# Nanobody edits against an Agrobacterium vitis SDR family oxidoreductase

Target, an SDR family oxidoreductase from Agrobacterium vitis: MNNHPAITIFTVDVIRYGVPLEPIPGLATSNALRSALAGWTKTLATEVAEDGVTVNVVIPGRFATLRTTRLDALDAAERGVDASVIAAASQNEIPIRRYGTPQEFGEVVAFLASDEASYVTGIAMPVDGGLSRAML

Starting nanobody, numbered sequentially along the chain: QVQLQESGGGLVQPGGSLRLSCIASGRTSSLYEMGWFRQVPGKERTFVSGILLKDGSTYYVNSVKGRFTISRDRAKNTVYLQMNSLKPEDTAVYYCAAEGAGIIILYWGQGTQVTVSS

Backbone model:
């Protein structure tokens, strides 16, 4: 019998709240918040590990969701172009050259919540097709 | 948490119309957007149309603009997709989707088959 009493996964969509590839003044705060969250994750994971609880953070890149479609359409309207132009440009910034699918994001979360990941705790995992330039 | 149930799929000739419905139940107050995706066998699900639940703003992929209309009935927690001028290329399984703020994991319906063929 698997005795895995609790799994805690925090999902943070910080990249969606206006963190472009290049920093701008307001976005330094967003980078600091991501670093603070990673630190909090590691500390919390350490504190609860002996109780059989894992704590991990997933950091999504750009995904093909209702929200992404809306944001691309708003940007397109602001720029006077078709939404497909915005979507293509946005996807071209991603090393994999496409948006992620909600299904593939969900499968990563499901893995981290599974018994197979019971030894994985305290990580901040980008799921972003290589978009993040950070090594760790 | 949130359950979605689609209906309205079927077989129709090119140029015909269908209306899909999606009823949301459960903790629906957390939802921010609802919409439709479609999937052709062997390919990933792709966005078709969406609606913001707060203000009713609507969005469409270019290939369906002018032919499809998304709408909602707040009292019934139901979202509709009116599909007109259907083409063979619209043949797919259509999935209702719902999304809460700050979460990428979509709630999905079971899917409804739409087949456009002569």
């Amino acid at each position: 019998m698997n005795n895995h009493p609790a799994i805690t996964i925090f999902t943070v969509d910080v990249i969606r709240y206006g963190v472009p590839l290049e920093p701008i003044p307001g976005l330094a705060t967003s980078n600091a918040l991501r670093s603070a969250l990673a630190g909090w994750t590691k500390t919390l994971a350490t504190e609860v590990a002996e109780d059989g609880v894992t704590v991990n953070v997933v950091i999504p890149g750009r995904f093909a969701t209702l929200r992404t479609t809306r944001l691309d359409a708003l940007d397109a309207a602001e720029r006077g172009v078709d939404a497909s132009v915005i979507a293509a440009a946005s996807q071209n910034e991603i090393p994999i050259r496409r948006y992620g699918t909600p299904q593939e994001f969900g499968e990563v979360v499901a893995f981290l919540a599974s018994d197979e990941a019971s030894y994985v705790t305290g990580i901040a995992m980008p799921v972003d097709g290589g978009l993040s330039r950070a090594m760790l | 948490q949130v359950q979605l149930q689609e209906s309205g799929g079927g077989l129709v000739q090119p140029g015909g119309s269908l209306r899909l419905s999606c009823i949301a139940s459960g903790r629906t107050s957390s939802l921010y957007e609802m919409g439709w995706f479609r999937q052709v066998p062997g390919k990933e699900r792709t966005f078709v149309s969406g609606i913001l639940l707060k203000d009713g703003s609507t969005y469409y992929v270019n290939s369906v603009k002018g032919r499809f209309t998304i709408s909602r009935d707040r009292a019934k927690n139901t979202v509709y997709l009116q599909m007109n001028s259907l083409k063979p290329e619209d043949t797919a399984v259509y999935y209702c989707a719902a999304e809460g703020a700050g979460i990428i994991i979509l709630y999905w319906g079971q899917g409804t088959q739409v087949t456009v063929s002569s």

All structures and binding outcomes here are predictions, with no affinity measurements behind them.

## The CDR1 and CDR3 contacts

With E33→Y + I105→K in place, the target was predicted to be engaged far worse than by the starting design, the first reference. In CDR1, E33 had lain against target L66 and formed a salt bridge with target R70, which tyrosine cannot do. I105 in CDR3 had no consistent contact. The mutant could not be placed reliably, so the missing charge was only a likely cause.

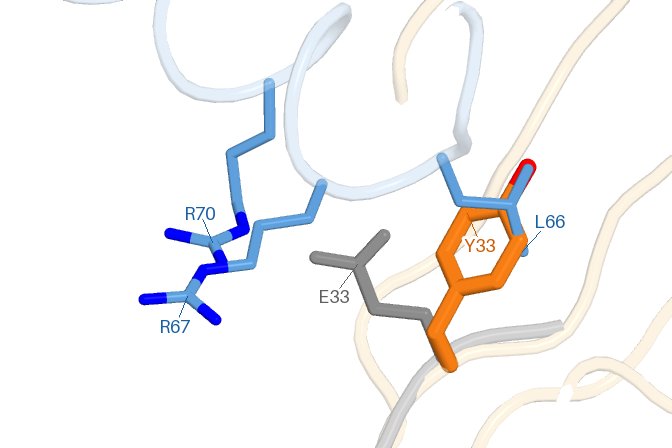
E33→Y laid onto the earlier design's pose near target L66, R67 and R70, with the old side chain gray, the new one orange and target residues blue. Each close-up shows one of several predicted models, with close polar atoms joined by dashes; the text counts only contacts that most of the models share.

The G35→S + L106→G mutant was expected to bind less avidly than the reference. G35 in CDR1 had grazed target L66, and L106 in CDR3 had rested on target P102. No dependable pose emerged, but removing the leucine side chain plausibly cost a nonpolar contact.

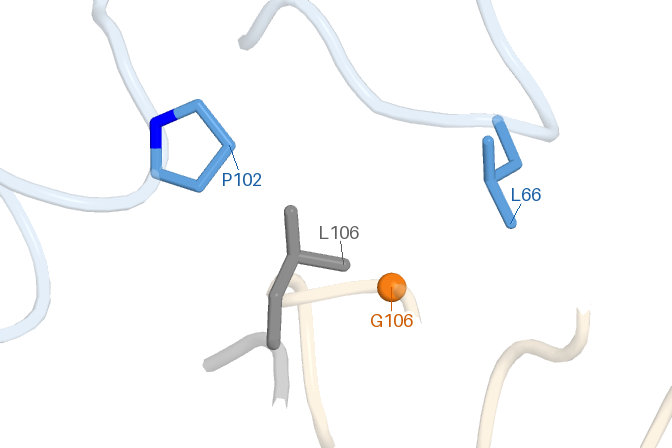
L106→G beside target L66 and P102.

The computed outcome of E99→Y + G102→L, both in CDR3, was a large loss. E99 had touched target L66 and hydrogen-bonded to the backbone of target L66 and R67, while binder G102 had only brushed target T11 and D13. The mutant's placement was uncertain. Losing a carboxylate suited to backbone NH groups, or adding bulk at the glycine, could each have been responsible.

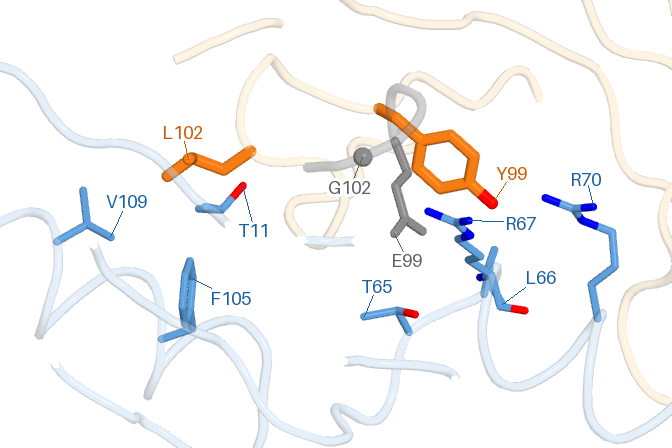
E99→Y + G102→L among target residues including T11, L66, R67 and R70.

## Around target R70

In the E33→D + L52→H mutant, the modelled bond with the target was stronger than in the reference. The shorter D33 kept the salt bridge to target R70 and the contact with target L66. In CDR2, L52 had merely leaned on that arginine, whereas H52 also hydrogen-bonded to it. The pose shifted: binder Y59 gained a hydrogen bond to the target L66 backbone and contact with target T69, and binder E99 met target R67. A more polar setting probably suited the arginine, though neither edit was tested alone. This mutant became the reference.

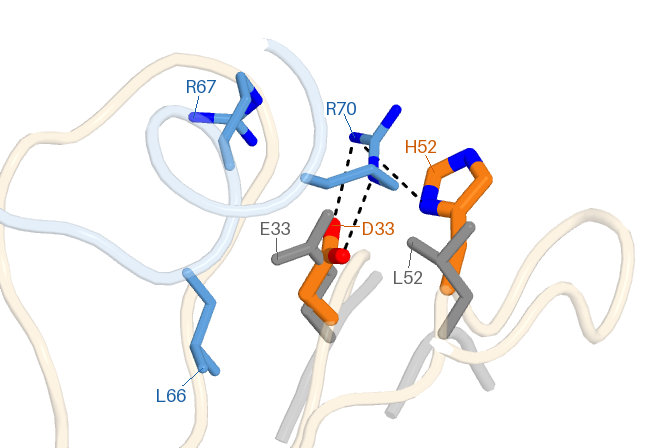
E33→D + L52→H beside target L66, R67 and R70.

The predicted grip of D33→S + S57→Q on the target loosened. S33 still touched target L66 but lost the salt bridge. In a shifted pose, target R70 found new binder partners: hydrogen bonds from Y59 and from Q57 in CDR2, where serine had hardly reached, and a salt bridge from D55. These apparently did not make up for the acid at 33 and the hydrogen bonds lost from H52 to target R70 and from Y59 to the target backbone.

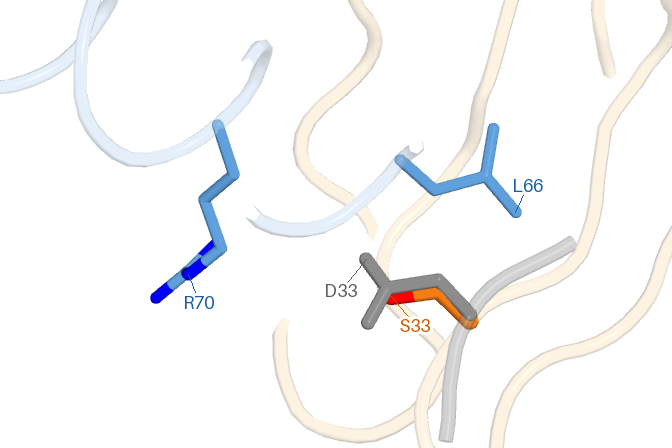
D33→S beside target L66 and R70.

The D33→N + Y59→I mutant, set against the reference, was a far weaker predicted binder. Asparagine kept the shape of D33 without its charge. Isoleucine lacked the hydroxyl and ring with which Y59, in CDR2, had bonded to the target L66 backbone and covered target T69 and R70. With no trustworthy pose, the two costs could not be separated.

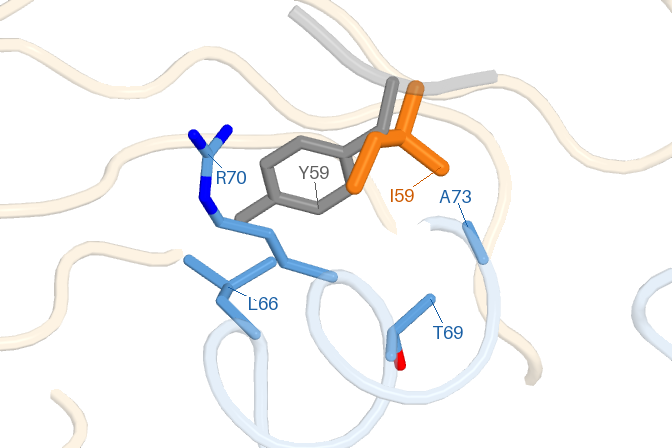
Y59→I near target L66, T69, R70 and A73.

With G35→R + S57→T in place, modelled engagement was far worse than with the reference. Binder G35 and S57 had only skimmed target L66 and R70, respectively, and the mutant found no convincing position. A long, positive side chain may have been hard to fit so near target L66 and the neighboring arginines.

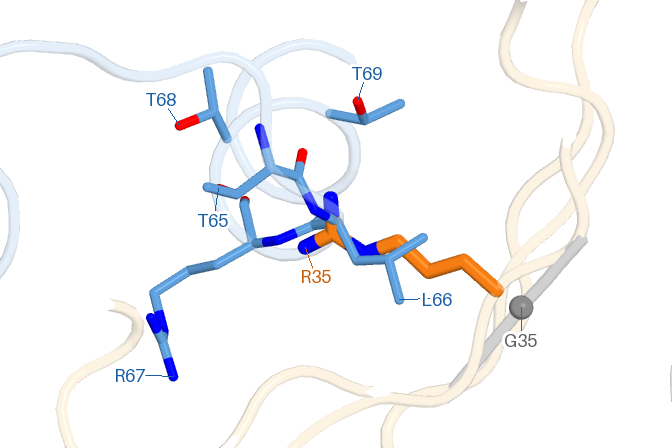
G35→R laid onto the earlier design's pose, near target T65 through T69.

## CDR3 and the patch around target P102

The M34→V + L106→N mutant was expected to bind about as well as the reference, which was retained. Position 34 in CDR1 stayed marginal to target L66. N106 kept the leucine's contact with target P102 but not with target L66. The pose moved, costing binder Y59 its backbone hydrogen bond and binder E99 its packing against target R67. Evidently position 106 could tolerate a polar side chain.

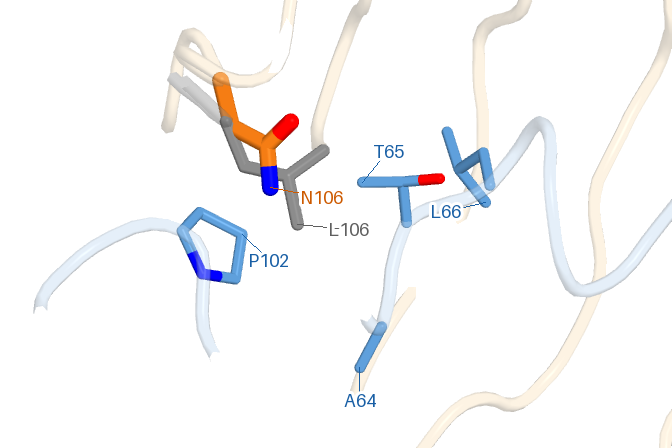
L106→N near target A64, T65, L66 and P102.

The predicted outcome of A97→W + I104→Y, both in CDR3, was a loss. W97 pressed against target L66, which alanine had scarcely reached. However, Y104 left the isoleucine's nonpolar site on target P60, F63 and F105 for target F10, and binder I103 took over the two phenylalanines. The shifted pose also lacked Y59's backbone hydrogen bond. One or both large rings may have been too bulky for the earlier arrangement.

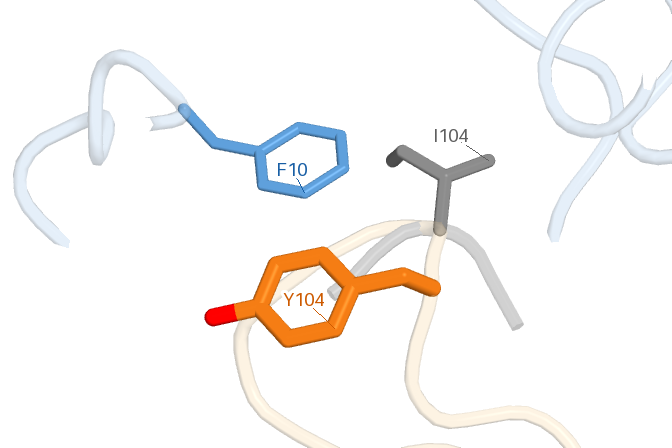
I104→Y beside target F10, with the old binder laid onto the new pose.

In the H52→E + I104→V mutant, the computed bond with the target was weaker than in the reference. The pose shifted, and E52 lay against target R70 without the histidine's hydrogen bond or a new salt bridge. V104 still touched target P60, F63 and F105. The lost hydrogen bond or the smaller nonpolar surface could explain the decline; a further acid near the arginine did not guarantee a gain.

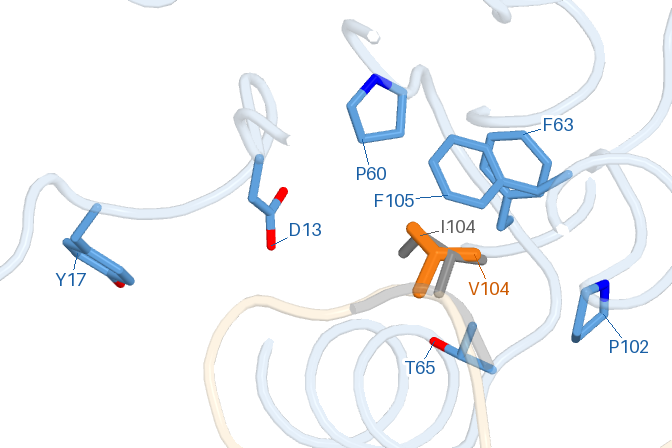
I104→V among target residues including P60, F63, P102 and F105.

The modelled grip of Y32→E + L106→M on the target tightened. In CDR1, Y32 had made only glancing contact with target R67, while E32 formed a salt bridge with it. The flexible M106 kept the leucine's contacts with target L66 and P102 and extended to target T65. Binder E99 gained a hydrogen bond to target T65 while losing its packing against target L66. Both charge pairing and wider coverage may have helped, and this mutant became the reference.

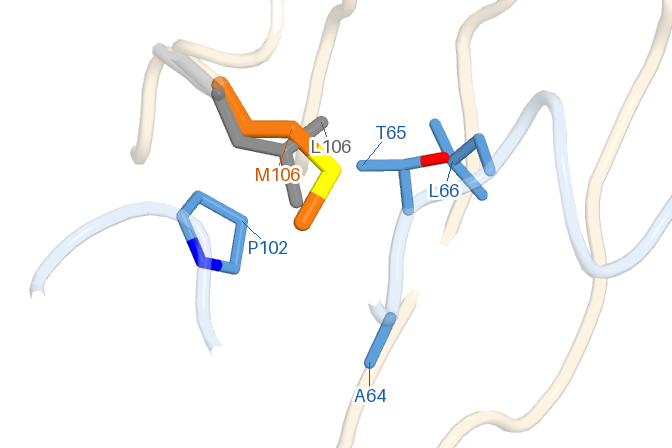
L106→M near target A64, T65, L66 and P102.

## Positions surrounding target L66

The D33→Y + G50→S mutant, set against the reference, was a far weaker predicted binder. Y33 spread over target L66, R67 and R70 but gave up the salt bridge, and position 50 in CDR2 remained peripheral to target L66. Binder D55 paired with target R70 instead, while Y59 lost its backbone hydrogen bond and E99 its bond to target T65. Broad contact seemed a poor substitute for charge at 33.

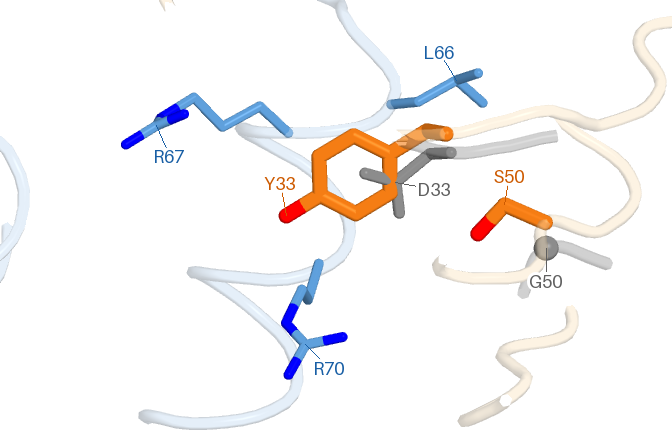
D33→Y + G50→S beside target L66, R67 and R70.

With A97→W + I104→F in place, the target was predicted to be engaged far worse than by the reference. A97 had sat at the fringe of target L66, and I104 had nestled among target P60, F63, P102 and F105. No reliable pose was found. Crowding was again plausible, but both aromatic edits at 104 came with W97, leaving the cause unresolved.

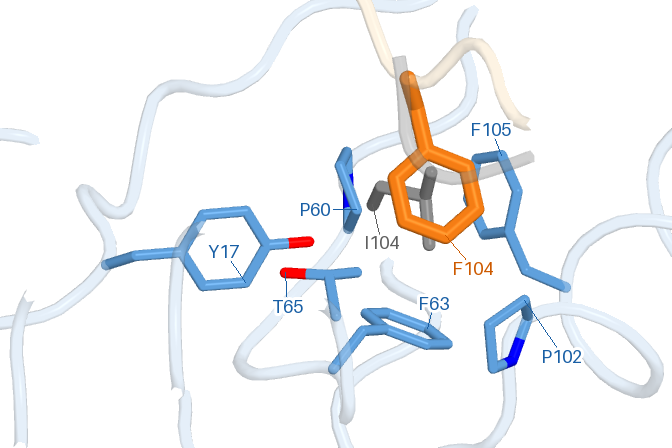
I104→F among target residues including P60, F63, P102 and F105.

The G50→Y + Y59→V mutant was expected to bind far less avidly than the reference. It put a ring where binder G50 had just reached target L66, and removed the tyrosine that bonded to that residue's backbone and covered target T69 and R70. The pose was unresolved, but as with I59, a branched aliphatic residue could not supply that hydrogen bond.

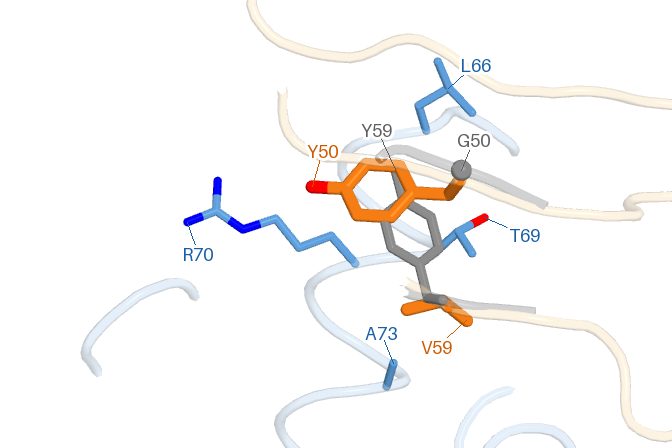
G50→Y + Y59→V near target L66, T69, R70 and A73.

The computed outcome of D33→Q + M34→D was a loss. Q33 kept contact with target L66 but not R70, and binder H52 lost its hydrogen bond to that arginine. D34, like the methionine, hardly met target L66 and formed no replacement salt bridge. This suggested that the acid's exact position mattered, although a charge at the usually buried position 34 could also have hurt.

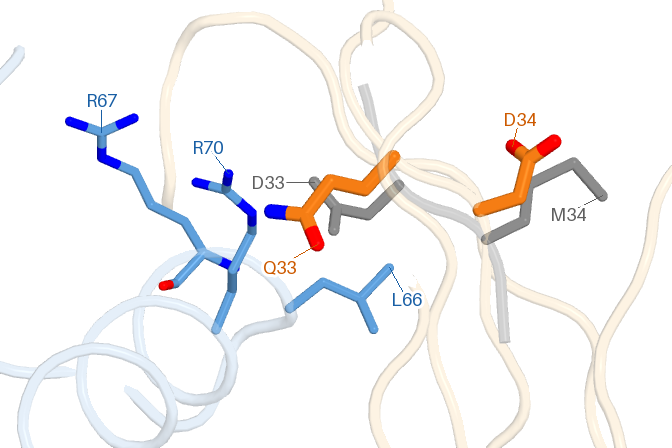
D33→Q + M34→D beside target L66, R67 and R70.

## The CDR3 loop and the CDR1 acids

In the G100→P + I105→N mutant, the predicted bond with the target was stronger than in the reference. Neither original CDR3 residue had a lasting target contact; P100 made none either, and N105 only brushed target P102. Elsewhere, binder E32 gained a salt bridge to target R70, and E99 regained contact with target L66 while losing its hydrogen bond to target T65 and packing against R67. The edited residues' contacts did not explain the gain, though proline may have stiffened the loop. This mutant became the reference.

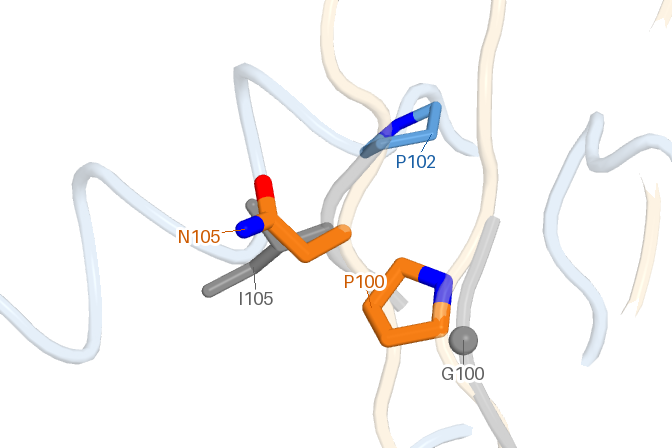
G100→P + I105→N near target P102.

The modelled grip of D33→E + N105→A neither tightened nor loosened appreciably, so the reference stayed. E33 preserved the salt bridge and lay along target L66, R67 and R70, while A105 was as marginal to target P102 as the asparagine. Binder H52 lost its hydrogen bond to target R70, and E99 recovered one to target T65. Either acid appeared to serve at 33.

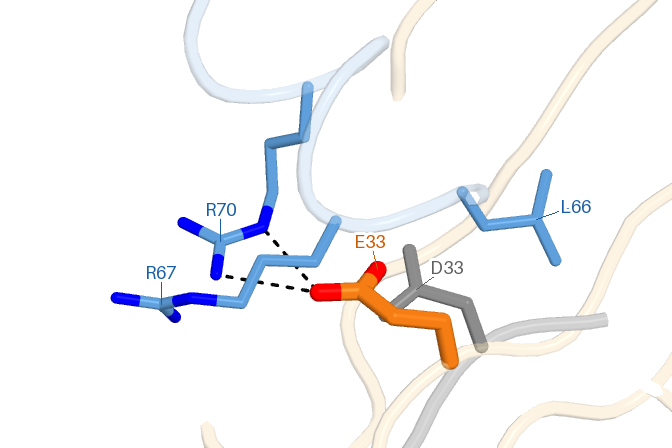
D33→E beside target L66, R67 and R70.

The E32→D + G35→N mutant, set against the reference, was a far weaker predicted binder and could not be positioned with confidence. The shorter D32 might not have reached target R70 as glutamate had. Alternatively, N35 may have crowded the spot beside target L66, since every mutant replacing G35 fared poorly.

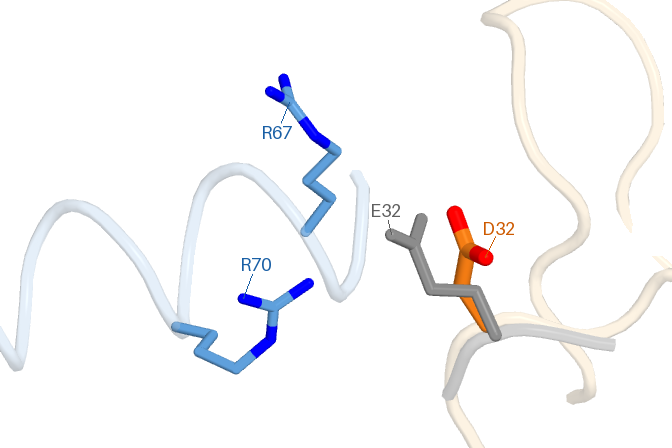
E32→D laid onto the earlier design's pose, near target R67 and R70.

## What this target wants

The best design carried Y32→E + E33→D + L52→H + G100→P + I105→N + L106→M. It was predicted to bind far better than the start, with moderate confidence in its interface.

Final nanobody: QVQLQESGGGLVQPGGSLRLSCIASGRTSSLEDMGWFRQVPGKERTFVSGIHLKDGSTYYVNSVKGRFTISRDRAKNTVYLQMNSLKPEDTAVYYCAAEPAGIINMYWGQGTQVTVSS

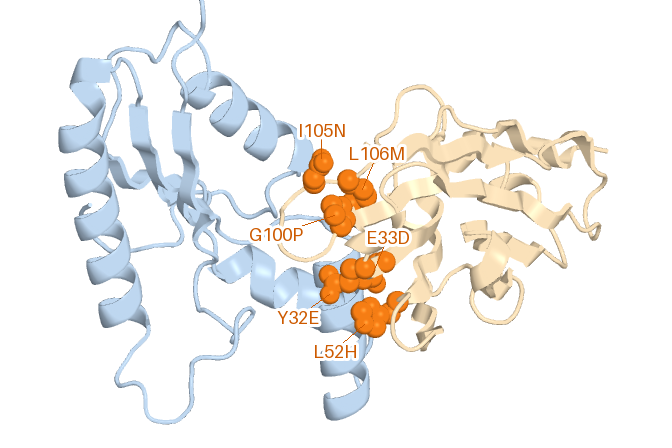
The whole final complex, with the target pale blue, the binder pale orange and side chains that differ from the start as orange spheres.

The predictions favored surrounding the target's helical residues L66 and R70. For the arginine, they favored binder aspartate or glutamate at 33, glutamate at 32 and histidine at 52. Around the leucine, they favored binder Y59 and E99 bonding to the target backbone. Binder framework residues F37 and F47 also covered that leucine, and N62 bonded to target D82, but these were never varied.

On the nonpolar patch of target P60, F63, P102 and F105, the predictions favored binder isoleucine at 104. The best design also had methionine at 106, against target T65 and L66, and proline at 100, with no direct contact. Binder position 105 seemed to accept asparagine or alanine.

The predictions argued against a neutral residue at binder position 33, replacing Y59 or E99, enlarging G35 or G50, and combining W97 with an aromatic at 104. Because every edit came paired with another, these preferences remain inferences about individual positions.